# Shaping a nanobody against a DUF3303 protein

The nanobody covers a patch of strands, neighbouring helices and loops on a DUF3303 domain-containing protein from Desulfobotulus. This surface mixes aromatic, aliphatic, polar and charged side chains.

Target sequence: MQNIEIIRICAFNEASREEAVIKAREVIETCHNGGEGVAIWTSTDQSTDMLILLKRKGDIPIKSYSMEGLQIADYFSRFGWISHSLWQDIAPMEEKTSG

Starting nanobody: QVQLQESGGGVVGPGGSLRLACAFSGRSLNLNVVAWFRQTPGEERDFVAAINLNSGVTSYGDFVEGRFTITRDNAKNTVNLQMNFLKPEDTADYYCAAHEYKYSDKPPPYWGQGTQVTVSS

Modelled complex:
């Protein structure tokens, strides 16, 4: 079972997104784990939008934001409007063999 | 729903000061960021300043260059923009906008109605 946090940034303007991308790369490169489990995505059709995705380790659904996620969301609120959400993939149903 | 009301606009001479206020109200105030934008006729809105209501983190548009200060008063549900050393190019309609800390595909901010600032010689 895989869990992620998504931090969506709708930047105040294009310049703010440019700054946010630069800063996100710097933060990832200087974090413990060398940025492992973190991804940065920019929107191709909305020049102000980007995502920071954080993988969360664990077999049970997460119910709260991580400290890292809260710190990232707080820091990046200087660049735009923040949406912070928790997601779990839906594991495929196991096939039951009659047998 | 969240409602926003700007106040404090007016007419001042160059080098003058104004203090804008954004009062927000609503049953469930889950607001995270409040920002000021400005717009002149025929132009796109310019980002002026933003503040995170929970952490107090602030940011400013490049043209502000230290002349404006955004502050919060969480007890009164207001955000203020102190504008000093005003120039004619600061003449615009000033809007506050606020956003709730929730997920969506493109979170729409709530917008106020605007308050006019005119800097005239």
């Amino acid at each position: 079972m895989q869990n992620i946090e998504i931090i969506r940034i709708c930047a105040f303007n294009e310049a703010s997104r440019e700054e946010a991308v630069i800063k996100a790369r710097e933060v990832i490169e200087t974090c413990h784990n060398g940025g492992e489990g973190v991804a940065i995505w920019t929107s191709t059709d909305q020049s102000t939008d980007m995502l920071i995705l954080l993988k969360r380790k664990g077999d049970i659904p997460i119910k709260s934001y991580s400290m890292e996620g809260l710190q990232i969301a707080d820091y990046f609120s200087r660049f735009g409007w923040i949406s912070h959400s928790l997601w779990q993939d839906i594991a495929p149903m196991e096939e039951k063999t009659s047998g | 729903q969240v409602q926003l009301q700007e106040s404090g606009g007016g007419v001042v001479g160059p080098g003058g000061s104004l203090r804008l206020a954004c009062a927000f109200s609503g049953r469930s105030l889950n607001l995270n960021v409040v920002a000021w934008f400005r717009q002149t006729p025929g132009e796109e809105r310019d980002f002026v300043a933003a503040i995170n209501l929970n952490s107090g983190v602030t940011s400013y548009g490049d043209f502000v260059e230290g002349r404006f200060t955004i502050t919060r008063d969480n007890a009164k549900n207001t955000v203020n923009l102190q504008m000093n050393f005003l120039k004619p190019e600061d003449t615009a309609d000033y809007y506050c906008a606020a956003h709730e800390y929730k997920y969506s595909d493109k979170p729409p901010p709530y917008w106020g109605q605007g308050t006019q600032v005119t800097v005239s010689s």

Nothing here is measured: the structures are predicted, and every effect on binding is computed from the modelled interface.

Numbering runs sequentially along each chain rather than following an antibody scheme. Target residues are always marked as such, and all others belong to the nanobody, whose binding loops are CDR1, CDR2 and CDR3. Each round modifies the best design so far and is compared with it, and only improvements are carried forward.

## Round 1

Q: A50 in CDR2 rests on target F12. Y101 in CDR3 lies against target Y65, A73 and I82 and hydrogen-bonds to target H84. What does A50→Y + Y101→H do?

A: The pair is predicted to impair binding severely, and the nanobody cannot be placed reliably. Tyrosine may be too large beside target F12, though either substitution could contribute.

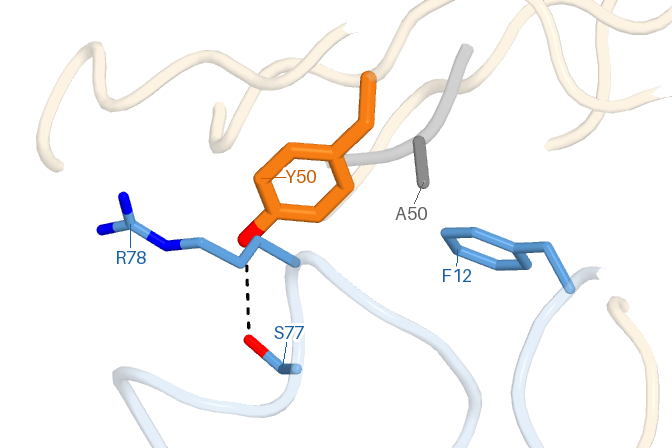
A50→Y near target F12, S77 and R78, with the old side chain gray, the new one orange and target residues blue. Only one of the repeated predictions is pictured each time, with dashes for its possible hydrogen bonds; some don't hold up in repeat predictions, and the text doesn't count them.

## Round 2

Q: Y101 reaches target Y65, A73, I82 and H84, while P109 in CDR3 leans on target W81. How does Y101→V + P109→V fare?

A: Predicted binding is essentially unchanged, so neither is kept. V109 still meets target W81, while V101 only grazes target I82 and H84. The contacts do not explain why losing the tyrosine's interactions is tolerated.

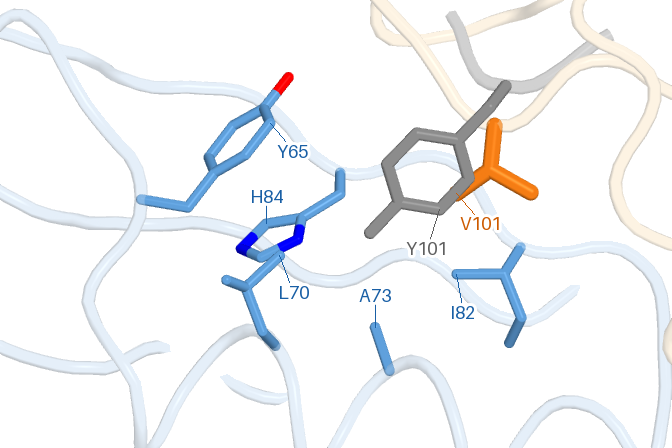
Y101→V with target Y65, A73, I82 and H84.

## Round 3

Q: The methyl group of A50 sits against target F12. What follows from A50→R?

A: This is predicted to impair binding greatly, leaving no dependable model of the complex. As with tyrosine, there is probably too little room for a large side chain.

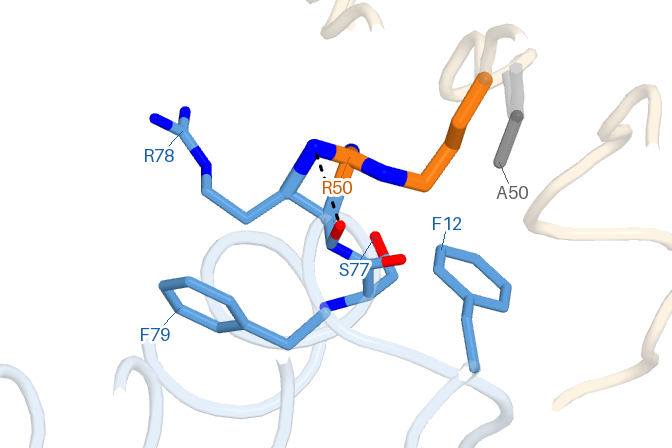
A50→R beside target F12, S77, R78 and F79.

## Round 4

Q: H99 in CDR3 contacts target W81 and I82 and hydrogen-bonds to the latter's backbone. What does H99→N do?

A: It is predicted to improve binding and is carried forward. N99 retains the backbone hydrogen bond and the contact with target W81. Its compact amide may make that bond with less crowding than a ring.

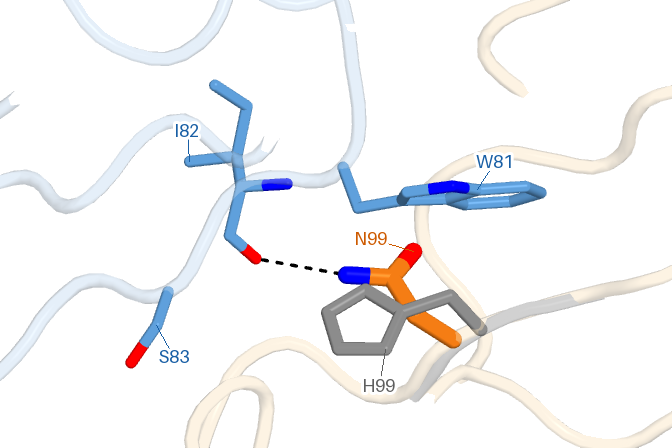
H99→N with target W81, I82 and S83.

## Round 5

Q: N99 touches target W81 and bonds to the backbone of target I82. How does N99→E compare?

A: Glutamate is predicted to impair binding. It keeps the contact with target W81 but loses the hydrogen bond, perhaps because it is longer and cannot act as a donor. New contacts from Y103 to target Y65 and D105 to target S83 apparently do not compensate.

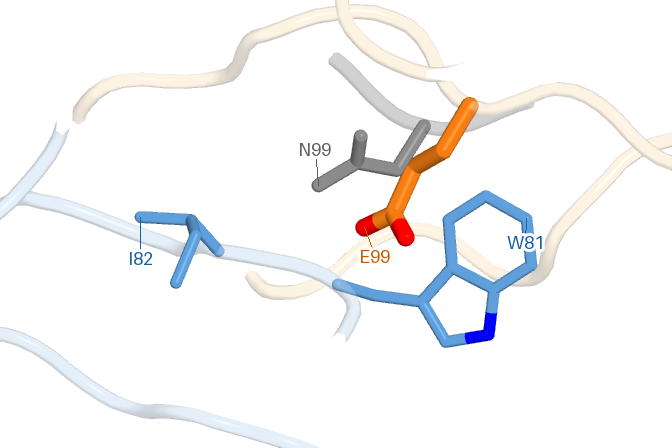
N99→E beside target W81 and I82.

## Round 6

Q: D105 in CDR3 brushes target R8, and P109 rests on target W81. What happens with D105→L + P109→S?

A: Together they are predicted to impair binding sharply. L105 remains marginal and S109 has no lasting contact. P108 now meets target W81, and N99 loses its bond to target I82. The loop seems to shift, but neither substitution can be singled out.

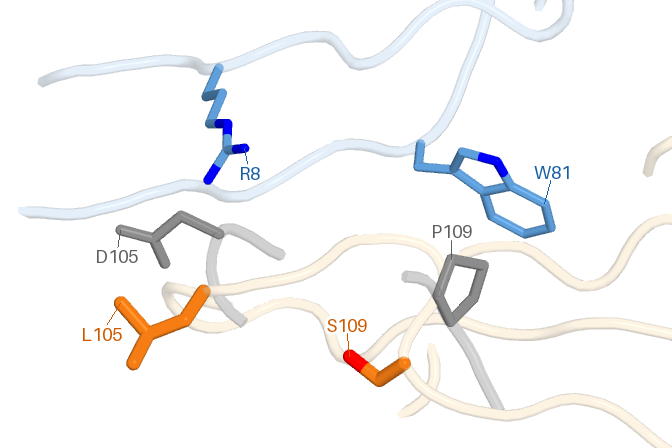
D105→L + P109→S with target R8 and W81.

## Round 7

Q: V57 in CDR2 lies against target R78, K102 in CDR3 skims target S83, and P109 contacts target W81. What about V57→W + K102→T + P109→W?

A: The combination is predicted to impair binding. W57 stays on target R78 and adds a hydrogen bond to target D74, while T102 makes only glancing contacts. W109 loses target W81, and S59 stops pressing on target R78. These losses may outweigh the added bond.

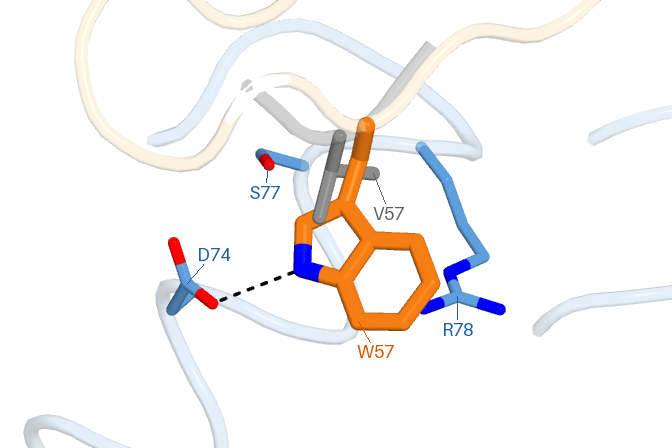
V57→W near target D74, S77 and R78.

## Round 8

Q: S55 in CDR2 hydrogen-bonds to target D74, and P109 sits on target W81. What does S55→E + P109→T bring?

A: It is predicted to impair binding heavily. T109 still contacts target W81, but E55 puts a negative charge near target D74. Repulsion in place of a hydrogen bond is a plausible cause, although threonine may contribute.

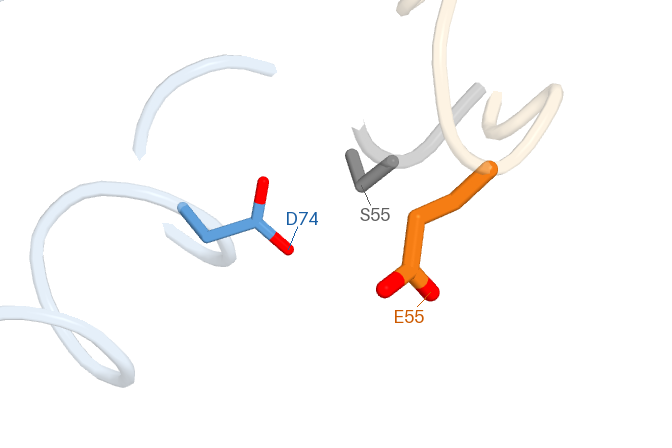
S55→E next to target D74.

## Round 9

Q: P109 rests against the ring of target W81. What does P109→V do alone?

A: Binding is predicted to stay about the same, so proline remains. V109 holds the contact, and P107 also reaches target W81. Valine probably offers a similar small, nonpolar surface.

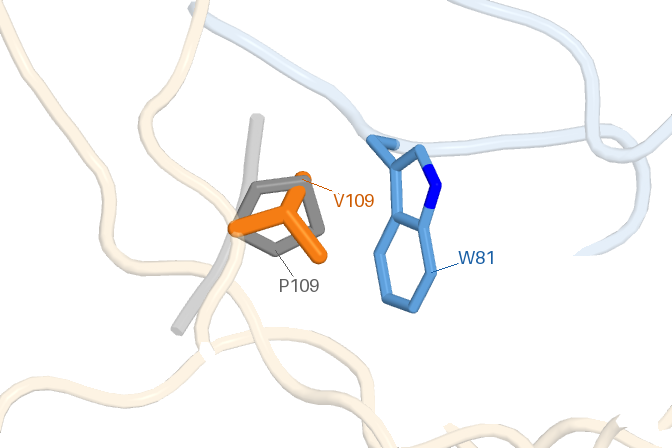
P109→V beside target W81.

## Round 10

Q: A50 contacts target F12, S55 bonds to target D74, and S59 touches target R78 and bonds to its backbone. How does A50→F + S55→H + S59→E fare?

A: The set is predicted to impair binding drastically, with no trustworthy placement of the nanobody. The effects cannot be separated, but crowding at position 50 would again fit.

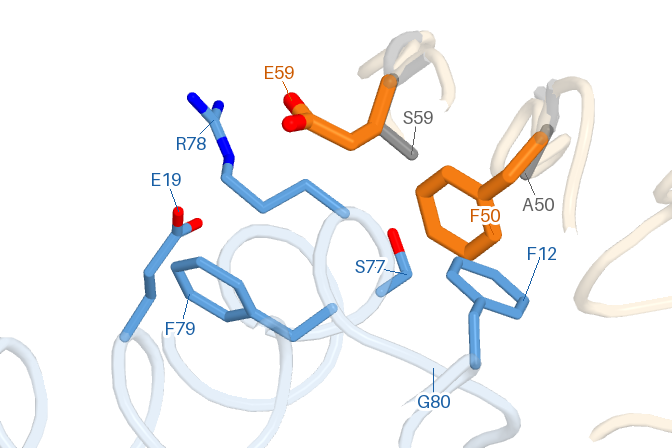
A50→F + S59→E laid onto the earlier design's pose, with target F12, E19, R78 and F79.

## Round 11

Q: In CDR1, S28 has no stable target contact and N32 grazes target I82. P109 lies on target W81. What comes of S28→I + N32→L + P109→V?

A: These substitutions are predicted to improve binding, and all are kept. L32 settles against target S77 and I82, V109 stays on target W81, and I28 finds no partner. Elsewhere Y101, D105 and P107 gain contacts with target L70, S83 and C10 respectively, while V33 leaves target F12 and S55 loses its bond to target D74. Leucine's added nonpolar contact is a plausible reason, though untested alone.

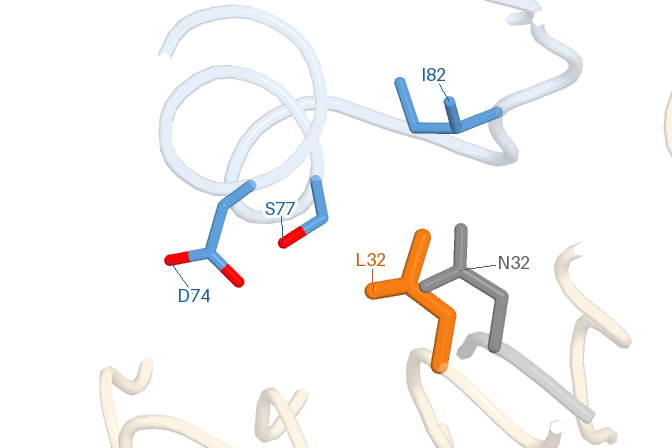
N32→L with target D74, S77 and I82.

## Round 12

Q: Y103 in CDR3 touches target L86, and its backbone hydrogen-bonds to target Y65. What does Y103→F do?

A: Removing the hydroxyl is predicted to impair binding greatly. F103 lies against target Y65 without its former interactions, and A35 loses target F12, although the S104 backbone bonds to target S83. A polar tip may help position residue 103.

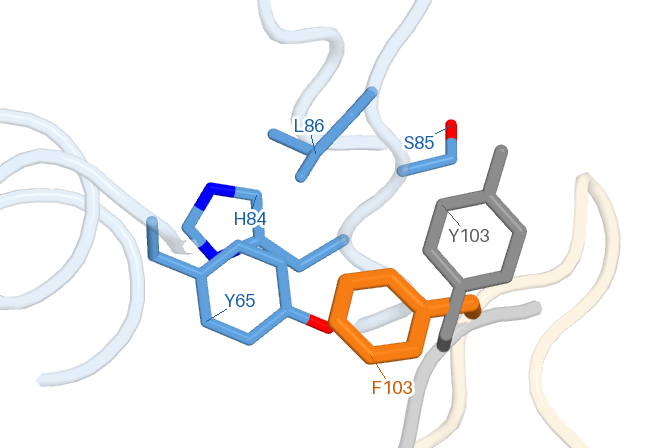
Y103→F among target Y65, H84, S85 and L86.

## Round 13

Q: K102 lightly brushes target Y65 and H84. What is the effect of K102→T?

A: It is predicted to impair binding severely. T102 makes the same faint contacts, so these do not explain the result. The backbone hydrogen bond to target S83 passes from D105 to S104, suggesting that the branched threonine reshapes the loop.

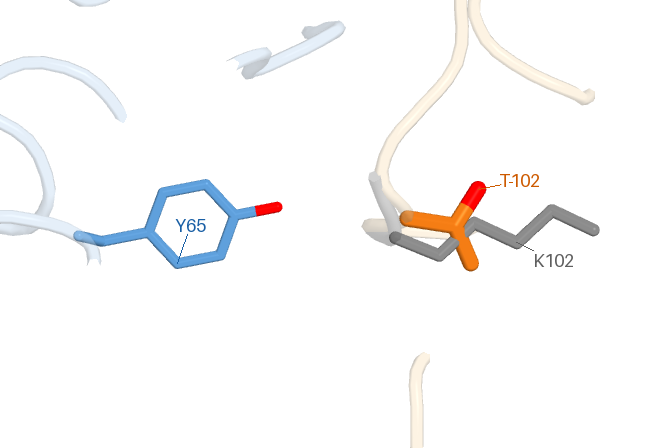
K102→T near target Y65.

## Round 14

Q: S59 in CDR2 hydrogen-bonds to the backbone of target R78. How does S59→G compare?

A: Glycine is predicted to impair binding sharply. The bond disappears and other contacts rearrange: V33 regains target F12, for example, while N52 loses its bond to target D74 and L32 leaves target S77. The serine hydroxyl probably anchors CDR2.

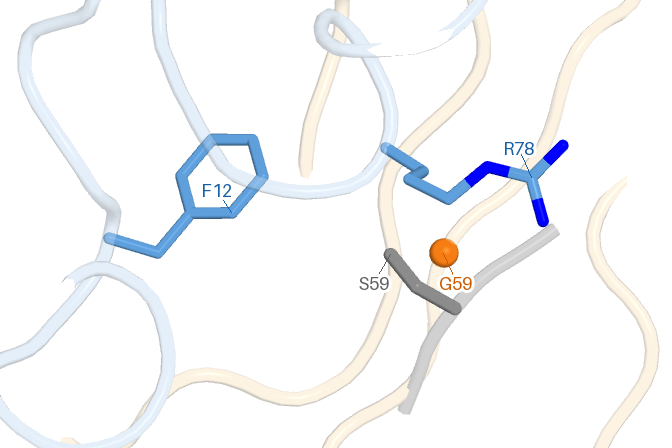
S59→G with target F12 and R78.

## Round 15

Q: L32 sits against target S77 and I82, and V57 against target R78. What happens with L32→F + V57→A?

A: The pair is predicted to impair binding. F32 keeps leucine's partners, but A57 scarcely reaches target R78. Y101 also loses target I82, and P107 loses target C10 and W81. Extra bulk at 32, lost surface at 57, or both may be responsible.

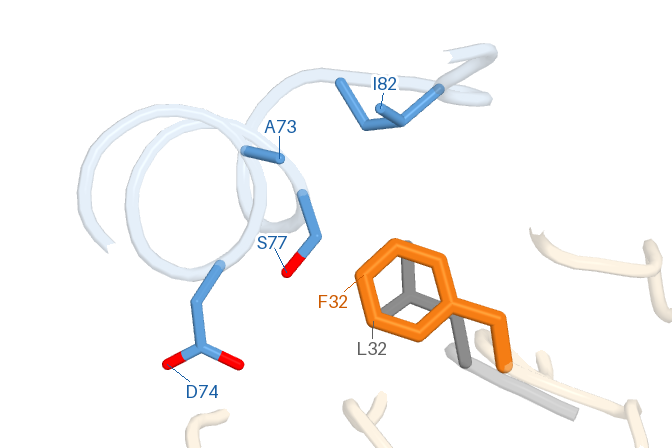
L32→F near target A73, D74, S77 and I82.

## Round 16

Q: N54 in CDR2 has no persistent target contact. Y103 touches target L86 and bonds through its backbone to target Y65. What does N54→R + Y103→E do?

A: It is predicted to improve binding, and both substitutions are carried forward. E103 keeps tyrosine's interactions, adds contact with target S85 and hydrogen-bonds to the backbone of target L86. R54 has no regular partner. A carboxylate suits a backbone NH, which may explain the gain, but arginine could share the credit.

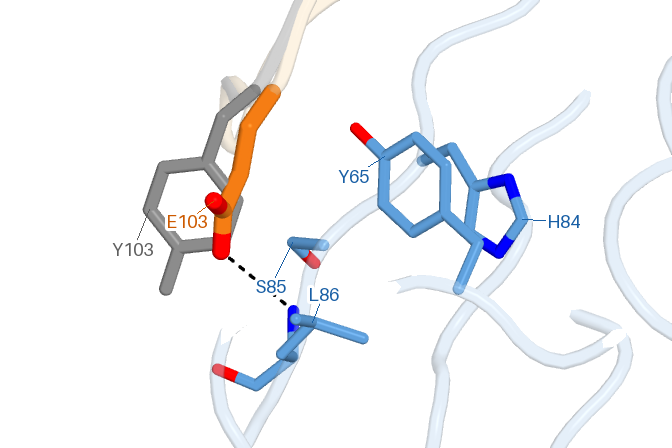
Y103→E with target Y65, H84, S85 and L86.

## Round 17

Q: K106 in CDR3 skims target R8 and S83. What follows from K106→Q?

A: The substitution is predicted to impair binding heavily. Q106 hydrogen-bonds to target R8, but E103 loses its bonds to target Y65 and L86, and L32 leaves target S77. The new bond may come at the cost of displacing CDR3.

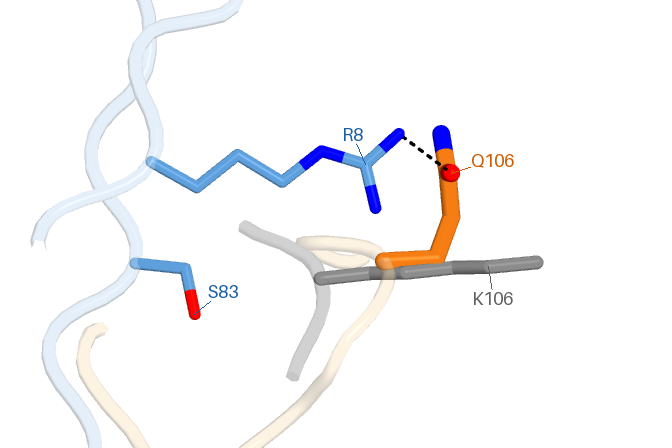
K106→Q beside target R8 and S83.

## Round 18

Q: R54 makes no lasting contact with the target. How does R54→G fare?

A: This is predicted to impair binding greatly. G54 also lacks a partner, so direct contacts offer no explanation. E103 again loses its hydrogen bonds and L32 leaves target S77, while S59 adds contact with target R78. Greater loop flexibility or the lost positive charge might matter.

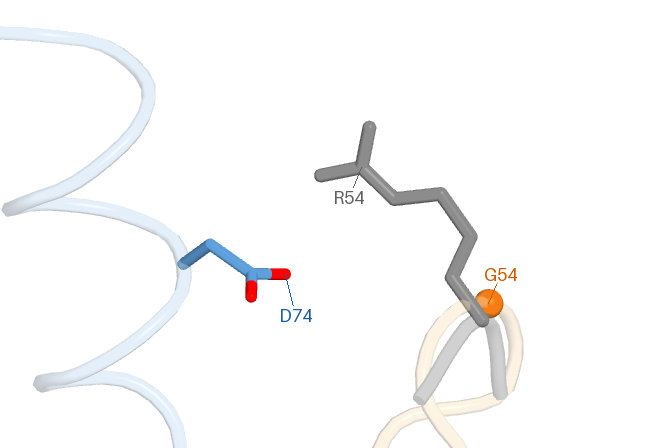
R54→G with target D74.

## Round 19

Q: P107 in CDR3 nestles among target C10, W81, I82 and S83. What does P107→L do?

A: Leucine is predicted to impair binding. It keeps target W81 and S83 and reaches target R8, but gives up target C10 and I82. Among other shifts, Y101 leaves target L70 and A73. Proline's compact ring probably fits better and steadies the loop.

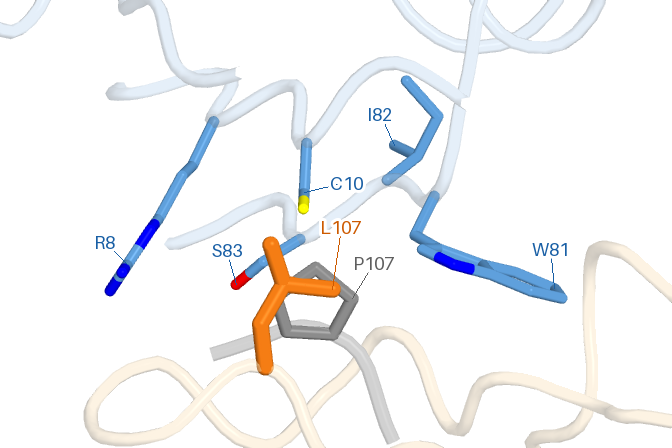
P107→L among target R8, C10, W81, I82 and S83.

## The best design

The design from round 16 is the best overall, carrying S28→I + N32→L + N54→R + H99→N + Y103→E + P109→V. It is predicted to bind far better than the starting nanobody, and its interface is modelled with confidence.

Final sequence: QVQLQESGGGVVGPGGSLRLACAFSGRILNLLVVAWFRQTPGEERDFVAAINLRSGVTSYGDFVEGRFTITRDNAKNTVNLQMNFLKPEDTADYYCAANEYKESDKPPVYWGQGTQVTVSS

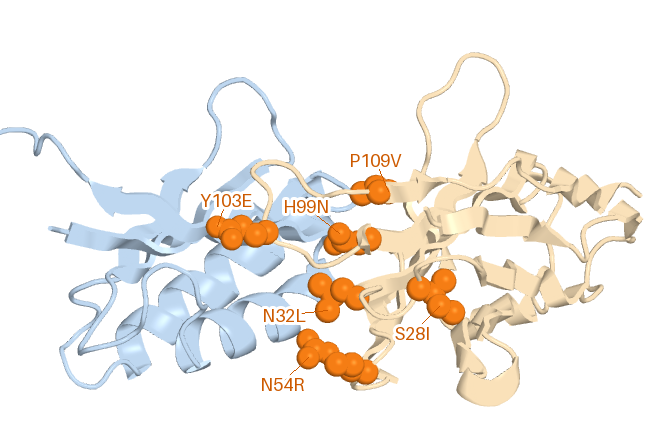
The whole final complex, with the target pale blue, the nanobody pale orange and side chains that differ from the start as orange spheres.

## What this target wants from a binder

The predictions favor a close, nonpolar fit around target F12 and W81. A35 and F37 touch both, F47 and A50 cover target F12, and V33, A97, P107 and V109 surround target W81. Position 50 does best as alanine among the residues tried, 107 prefers proline to leucine, and 109 accepts proline or valine. Medium-sized aliphatic residues extend this surface, with L32 on target S77 and I82 and V57 on target R78.

They also favor polar side chains that reach the target's backbone: serine at 59 for target R78, asparagine at 99 for target I82, and glutamate at 103, introduced together with R54, for target L86. N52 bonds to target D74 and S77. Y101 bonds to target H84, though valine is tolerated there in one paired change.

The predictions argue against bulk at 50, glutamate at 99, phenylalanine at 103, glycine at 54 or 59 and, less certainly, a negative charge near target D74. They also favor keeping R54, K102 and K106 despite their sparse contacts, and judging any new hydrogen bond alongside what it disturbs elsewhere.